The target is a BrnT family toxin from Meiothermus ruber. Its site combines a helix near the start of the chain, rich in greasy side chains, with a neighbouring patch of loops and strands. The effects described here, structures and outcomes alike, come from computation rather than measurement and may not reflect real binding.

Target sequence: MEVLNQMERAGTVLEMGGYWSLLPSADKNWEPNVIITAEIEGKIRRKHNVRPQEVHQALADPKRRSRPVMSEGENPVALVVGSTDAGRKLTMIVILLPDSLYLVSARTARAREIAEVHYE

Starting binder sequence: SEIKEMEKKTKKKMREFIKMIKEQIKKKSKKTLKAGVKFDIWVYNQAKSLLGKNPAFKDLLNEIKSLLEKAKKMVQ

Predicted complex (target, then binder):
């Protein structure tokens, strides 16, 4: 069981490589924790009227799309587009940690961002 | 067996990753390749952490590592 699970998880991660798609489909065996600090929650609420529930919904969107973002830090950073349950499209910036996604920003997606990741 | 079948599937995905890295090296601008190499190194490290103690994957992990070290030098 452990050996098969490890291979399945490795397979999911390997599919991310080379295609510049940073996040697997929501139906894959890869569901990382999403970290939203109180500071980020306050910021996205004030600046963009985005609530943590909307972020969780948009990240769970099976049609979500992502691309890498240039960063100077040690961890990769991704731009992610997904829809909330209510149909609101969000652009989210996340840092990829070993076992979690750290939310940096979330806002209503712009048409350019939707087109750039080919979200349909 | 179920384990052997999964080993075949995993190796196939590793070979596809190798193919994609080689294509990125040929086709991507230096700026785009730099971001992609950082991400592909992260992917490799995740895969190594899951598969690194299993000798069935040793040669492919080494091949991926070598290719990424080459790509990293190209974008420095």
């Amino acid at each position: 069981m452990e050996v098969l699970n490890q291979m399945e998880r490795a397979g999911t991660v390997l599919e991310m490589g080379g295609y510049w798609s940073l996040l697997p489909s929501a139906d894959k065996n890869w569901e990382p924790n999403v970290i939203i600090t109180a500071e980020i929650e306050g910021k996205i609420r004030r600046k963009h009227n985005v609530r943590p529930q909307e972020v969780h919904q948009a990240l769970a969107d099976p049609k979500r799309r992502s691309r890498p973002v240039m960063s100077e830090g040690e961890n990769p950073v991704a731009l992610v587009v997904g829809s909330t349950d209510a149909g609101r499209k969000l652009t989210m910036i996340v840092i990829l940690l070993p076992d979690s996604l750290y939310l940096v920003s979330a806002r209503t997606a712009r048409a350019r961002e939707i087109a750039e990741v080919h979200y349909e | 067996s179920e384990i052997k079948e999964m080993e075949k599937k995993t190796k196939k995905k590793m070979r596809e990753f190798i193919k994609m890295i080689k294509e990125q090296i040929k086709k991507k601008s230096k700026k785009t390749l730099k971001a992609g190499v950082k991400f592909d190194i992260w992917v490799y490290n995740q895969a190594k952490s899951l598969l690194g103690k299993n000798p069935a994957f040793k040669d492919l992990l080494n091949e991926i590592k070598s290719l990424l070290e080459k790509a990293k030098k190209m974008v420095q």

The binder is a 76-residue minibinder with three helices. Helix 1 runs along the target's L4, M7 and L14, while helix 2 sets F39 and W42 against the target's M16, P76 and L96. Mutations are always in the binder, as is any residue not marked as the target's. Each design is built on the current lead, initially the starting binder, and compared with it.

The predicted binding verdict for E2->Q + G36->E is steady. In helix 1, Q2 rests on target L4 as the glutamate did, so the charge seems dispensable. In helix 2, G36 only grazes target W20, and E36 finds no lasting partner. Neither mutation is kept.

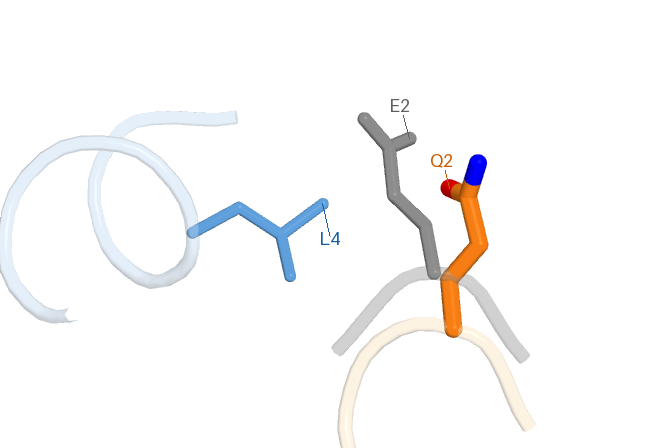
E2->Q beside target L4, with the old side chain in gray, the new one in orange and target residues in blue. These views use one predicted model apiece and draw its polar contacts as dashes; the text follows the consensus of the predictions, so the two can differ.

The binder bearing M20->T + L33->V + V37->Y + Q46->A is expected to stick less well than the current lead. It cannot be placed reliably on the target, so there are no new contacts to read. Shortening M20 and Q46 may remove packing against target G18 and V13, while L33 and V37 hardly reach the target to begin with.

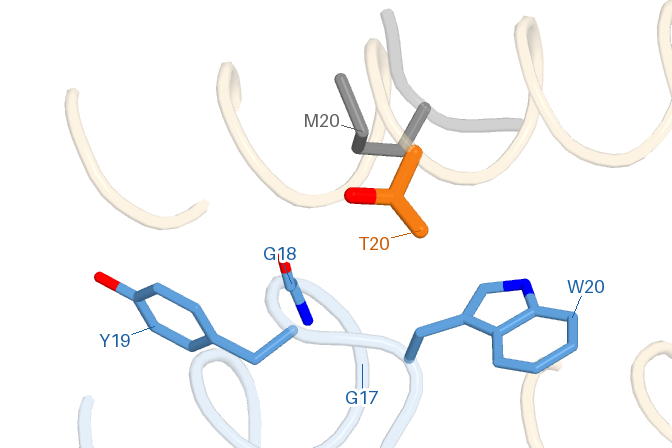
M20->T with target G17, G18, Y19 and W20.

The predicted effect of Q24->D + G36->Y is that binding gets neither stronger nor weaker. D24 gives up the glutamine's contact with target W20, while the tyrosine ring reaches target P68. The loss and gain may cancel, and the current lead stands.

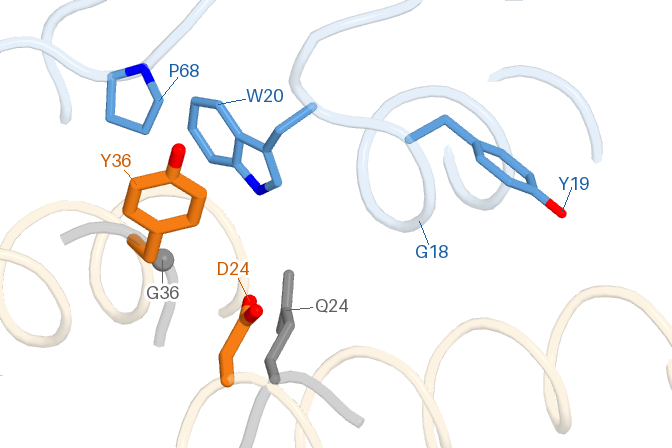
G36->Y and Q24->D with target G18, Y19, W20 and P68.

The binder is altered by F17->W + K38->R + F39->Y + F57->W, and its predicted grip loosens. No convincing arrangement of the complex emerges. In the current lead, the phenylalanines lie against target residues including L14, L96 and M7, and K38 hydrogen-bonds to target S71 and G73. Every replacement is larger, so crowding is plausible, but no single culprit can be named.

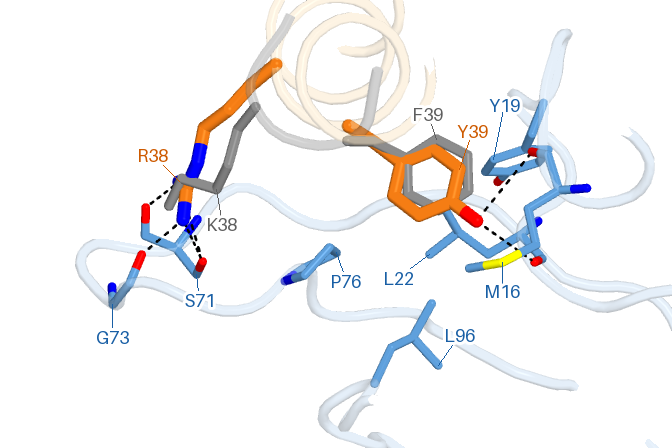
F39->Y and K38->R with target M16, L22, S71, G73, P76 and L96.

For I3->Y + A35->E + G36->Y + A47->V, the computed verdict is improved binding. Where isoleucine touches only target L4, Y3 also covers target V3 and hydrogen-bonds to the backbone of target M1. E35 and Y36 meet target P68, with Y36 also bonding to the backbone of target S66, and V47 adds target V13 to the alanine's contact with target L14.

The binder also shifts, bringing W42 against target L97 and P98. Larger side chains appear to fill spare room, though the credit cannot be divided among them. All four mutations pass into the new lead.

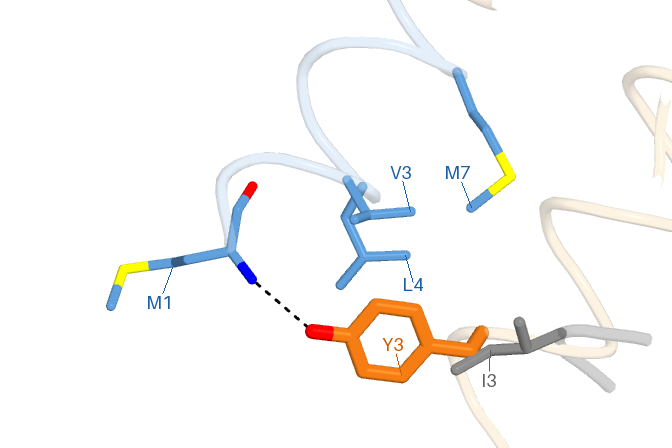
I3->Y with target M1, V3, L4 and M7.

The binder bearing E16->D + F17->L should stick about as well as the current lead, by prediction. E16 merely brushes target A26, so D16 loses little. L17 leans on target L14 as the phenylalanine does, suggesting that this spot does not need a ring. Neither mutation is adopted.

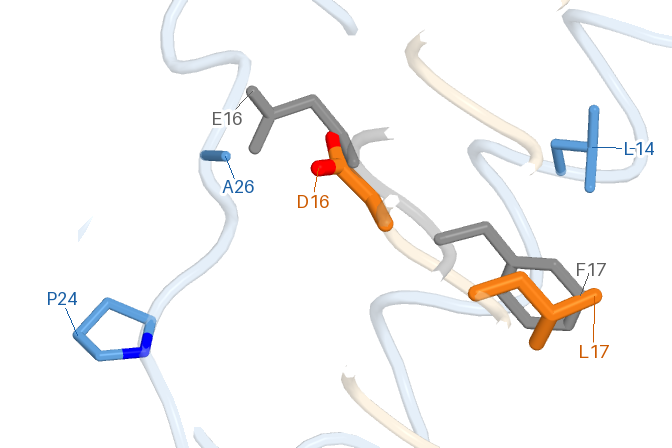
F17->L and E16->D with target L14, P24 and A26.

The predicted effect of Y3->I + Q46->W is weaker binding. I3 keeps target L4 but loses target V3 and the hydrogen bond to target M1. W46 adds target W30 to the glutamine's contact with target V13, yet nearby W42 slips off target L97. An added contact need not improve the whole interface.

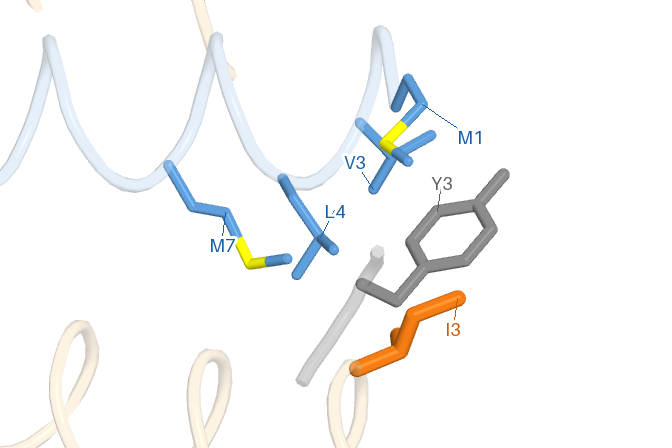
Y3->I with target M1, V3, L4 and M7.

With Y3->I + M6->L + M20->R + E35->N, the binder's modelled grip slackens. R20 leaves the methionine's partners, target S21 and L23, to bond with the backbone of target L14. N35 leaves target P68 to bond with the backbone of target V69 and S71, and L6 retains the methionine's contacts. These new hydrogen bonds may not repay the lost ring at position 3 and the separation of W42 from target L97 and P98.

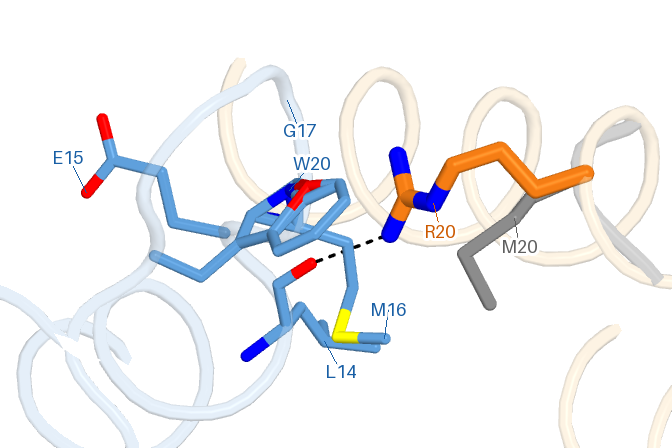
M20->R with target L14, E15, M16, G17 and W20, the old binder laid onto the new pose.

The predicted verdict on M6->Q + W42->Y is worsened binding. Q6 still lies along target L4 and M7, although it is more polar than methionine. Y42 keeps target P76 and L96 and picks up target M16, but loses target L97, P98 and the hydrogen bond to the backbone of target E74. Tryptophan's broader ring system may suit this hydrophobic patch better.

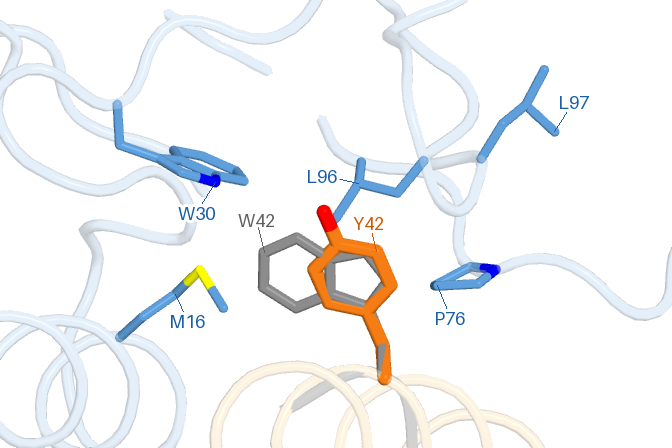
W42->Y with target M16, W30, P76, L96 and L97, the old binder laid onto the new pose.

The binder bearing Y3->I + T10->V + Q24->D + Q46->K is predicted to hold on less well than the current lead. V10 settles against target M7, which threonine only skims, and K46 bonds to the backbone of target P98. D24 loses only a faint contact, but I3 again forfeits the tyrosine's reach. This recurrence suggests that Y3 matters, although it is never changed alone.

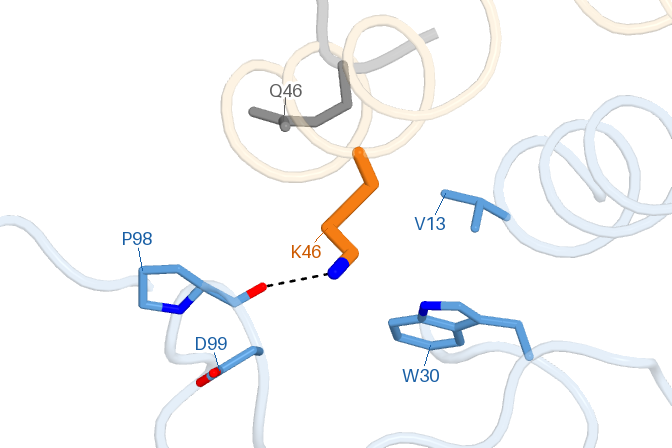
Q46->K with target V13, W30, P98 and D99.

The expected effect of Y3->Q + F17->W + Q46->G + F57->A is much weaker binding. Q3 loses the hydrogen bond to target M1, and W17 gains no partner beyond target L14. G46 nearly lets go of target V13, and A57, in helix 3, no longer reaches target M7. Besides uncovering greasy surface, these mutations may destabilize the binder, since glycine is poor at holding a helix.

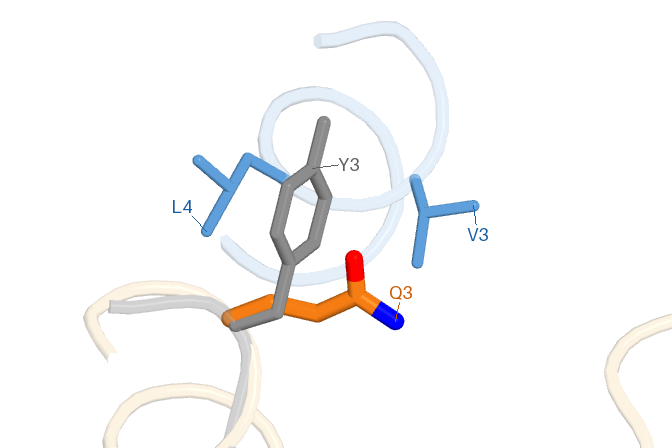
Y3->Q with target V3 and L4, the old binder laid onto the new pose.

Altered by M20->S + W42->M, the binder has a looser computed grip. S20 scarcely reaches target S21 and loses target L23. M42 retains only target P76 from the tryptophan's broad footprint. Methionine is hydrophobic too, so size and flat shape probably matter here, although S20 may share the cost.

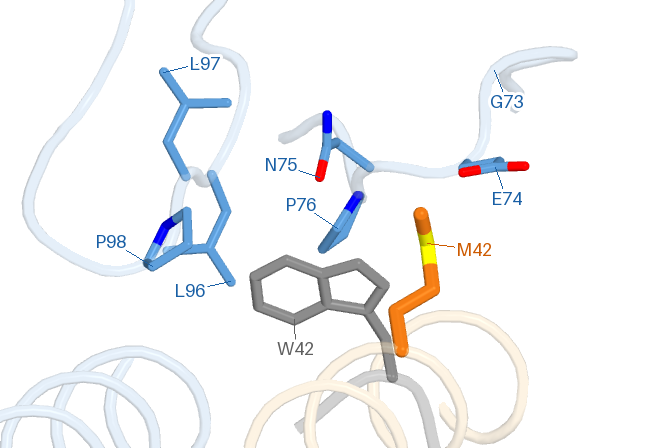
W42->M with target G73, E74, N75, P76, L96, L97 and P98.

For Y3->D + K13->D + M20->N + F39->Y, the expected verdict is poorer binding. K13, in helix 1, forms a salt bridge with target E15. D13 instead puts a negative charge beside that glutamate, though it pairs with target K28. D3 largely withdraws from the target's helix, and N20 loses target L23. Y39 bonds to the backbone of target V69 and V77 but leaves target L96. Charge repulsion and lost hydrophobic packing could both contribute.

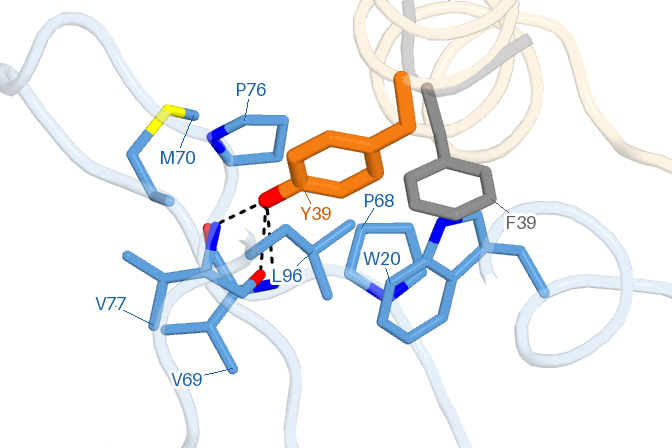
F39->Y with target W20, P68, V69, M70, P76, V77 and L96.

The binder bearing K13->W + E35->F + W42->V + L50->D is predicted to stick far less well than the current lead. Its position on the target is too uncertain to interpret. The mutations remove the salt-bridging lysine, shrink the tryptophan, put a ring where E35 meets target P68, and place a charge where L50 lies on target R9 and A10. Any of these could be costly.

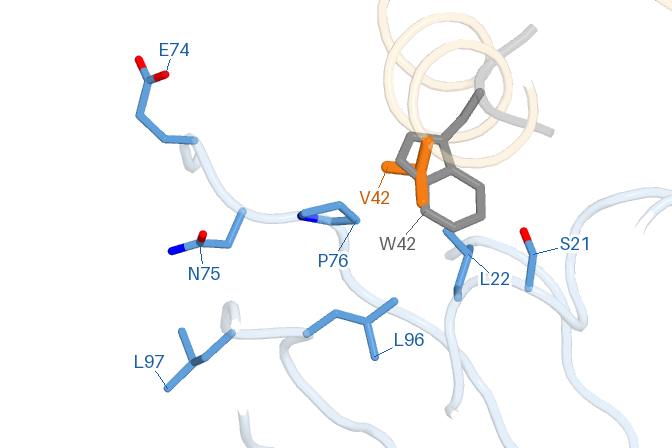
W42->V with target S21, L22, E74, N75, P76, L96 and L97.

The predicted effect of K4->E + V43->A is stronger binding. Position 4 has no lasting target contact in either form. In helix 2, V43 only brushes target V13, L14 and G17, whereas A43 nestles against target M16. K38 also regains a hydrogen bond to the backbone of target S71. The smaller side chain may let the helix seat better, though an indirect effect of E4 remains possible. This design becomes the current lead.

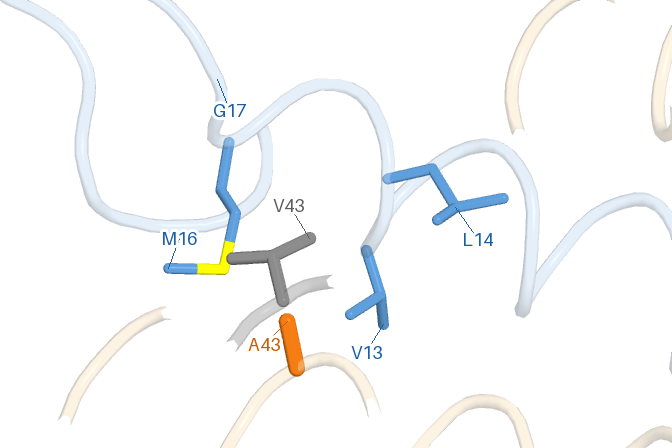
V43->A with target V13, L14, M16 and G17.

The binder is altered by Y3->W + M6->W + Y36->F + A43->I, and its predicted grip loosens greatly. W3 trades target V3 and M7 for target L4, W6 adds target E8, and F36 loses target Y19 and L22. I43 meets target V13 and G17 instead of target M16. Meanwhile F39 leaves target L22, and W42 leaves target P24 and W30. Added bulk, perhaps at position 43, seems to unseat helix 2.

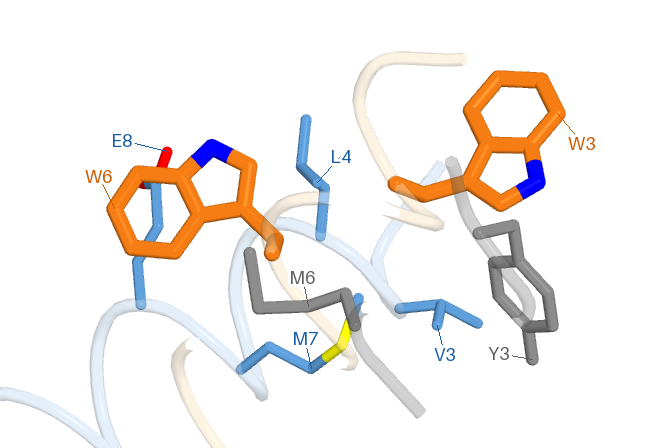
M6->W and Y3->W with target V3, L4, M7 and E8.

The computed verdict on T10->I + K28->L is much worse binding. I10 presses on target M7 more fully than threonine does, while L28, in the loop after helix 1, loses the lysine's faint touch on target Y19. Elsewhere, W42 and A43 come away from target M16, and Y3 from target M7. These losses may contribute, but the contacts do not readily explain so large a drop.

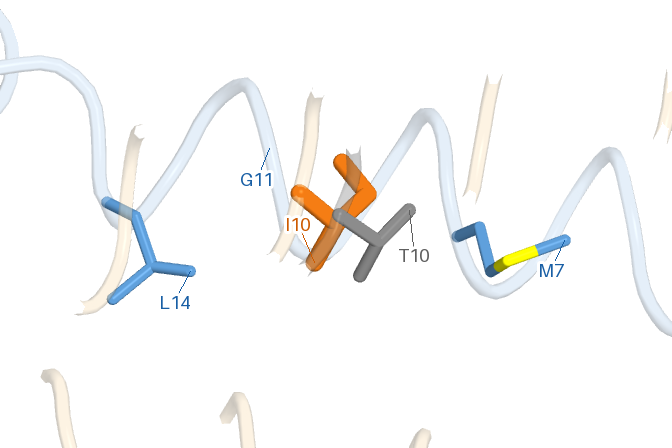
T10->I with target M7, G11 and L14.

The binder bearing T10->I + K28->L + A56->V + M74->E is predicted to stick far better than the current lead. I10 again covers target M7, but now L28 rests on target Y19, and Y36 bonds to the backbone of that same residue. Only A56->V and M74->E separate this design from the previous one, and both lie in helix 3 without lasting target contact. They may affect how the binder folds or sits, but the contacts do not explain the reversal. All four mutations are kept.

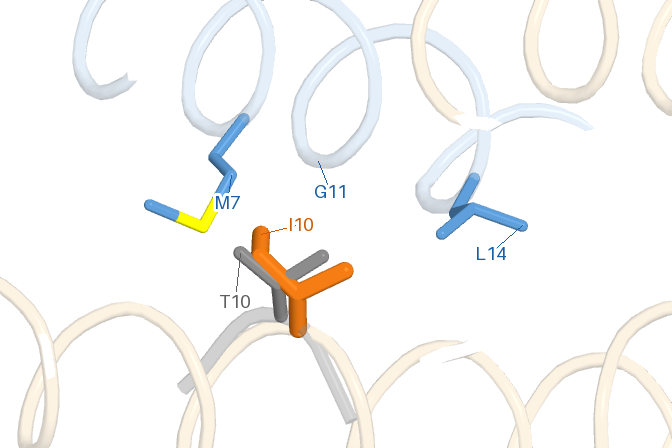
T10->I shown against target M7, G11 and L14.

This last design is the best overall, with a confidently modelled interface and far better predicted binding than the start. It carries I3->Y + K4->E + T10->I + K28->L + A35->E + G36->Y + V43->A + A47->V + A56->V + M74->E.

Final binder sequence: SEYEEMEKKIKKKMREFIKMIKEQIKKLSKKTLKEYVKFDIWAYNQVKSLLGKNPVFKDLLNEIKSLLEKAKKEVQ

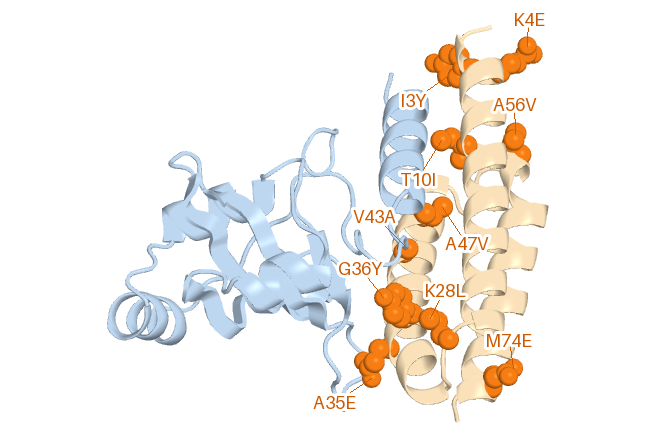
The whole final complex, with the target in pale blue, the binder in pale orange and side chains that differ from the start as orange spheres.

The predictions favor a binder that covers both hydrophobic parts of this site. Along the target's helix, that means tyrosine at position 3 for target V3 and L4, and nonpolar side chains at 6, 10, 14, 17, 47, 50, 51 and 57 around target M7, A10, V13 and L14. On the loops and strands, it means Y36 against target Y19 and P68, F39 against target L22, P76 and L96, and a broad tryptophan at 42, with a small alanine at 43 beside target M16. The favored polar contacts are K13 with target E15, K38 with target S71 and G73, and Q46 with the backbone of target P98.

The predictions discourage shrinking W42, replacing Y3, adding bulk at 43, stripping the side chains at 46 and 57, and placing an acid at 13 or 50. Because mutations come in groups, these preferences are inferences, and the value of I10 and L28 appears to depend on helix 3 residues that lie off the interface.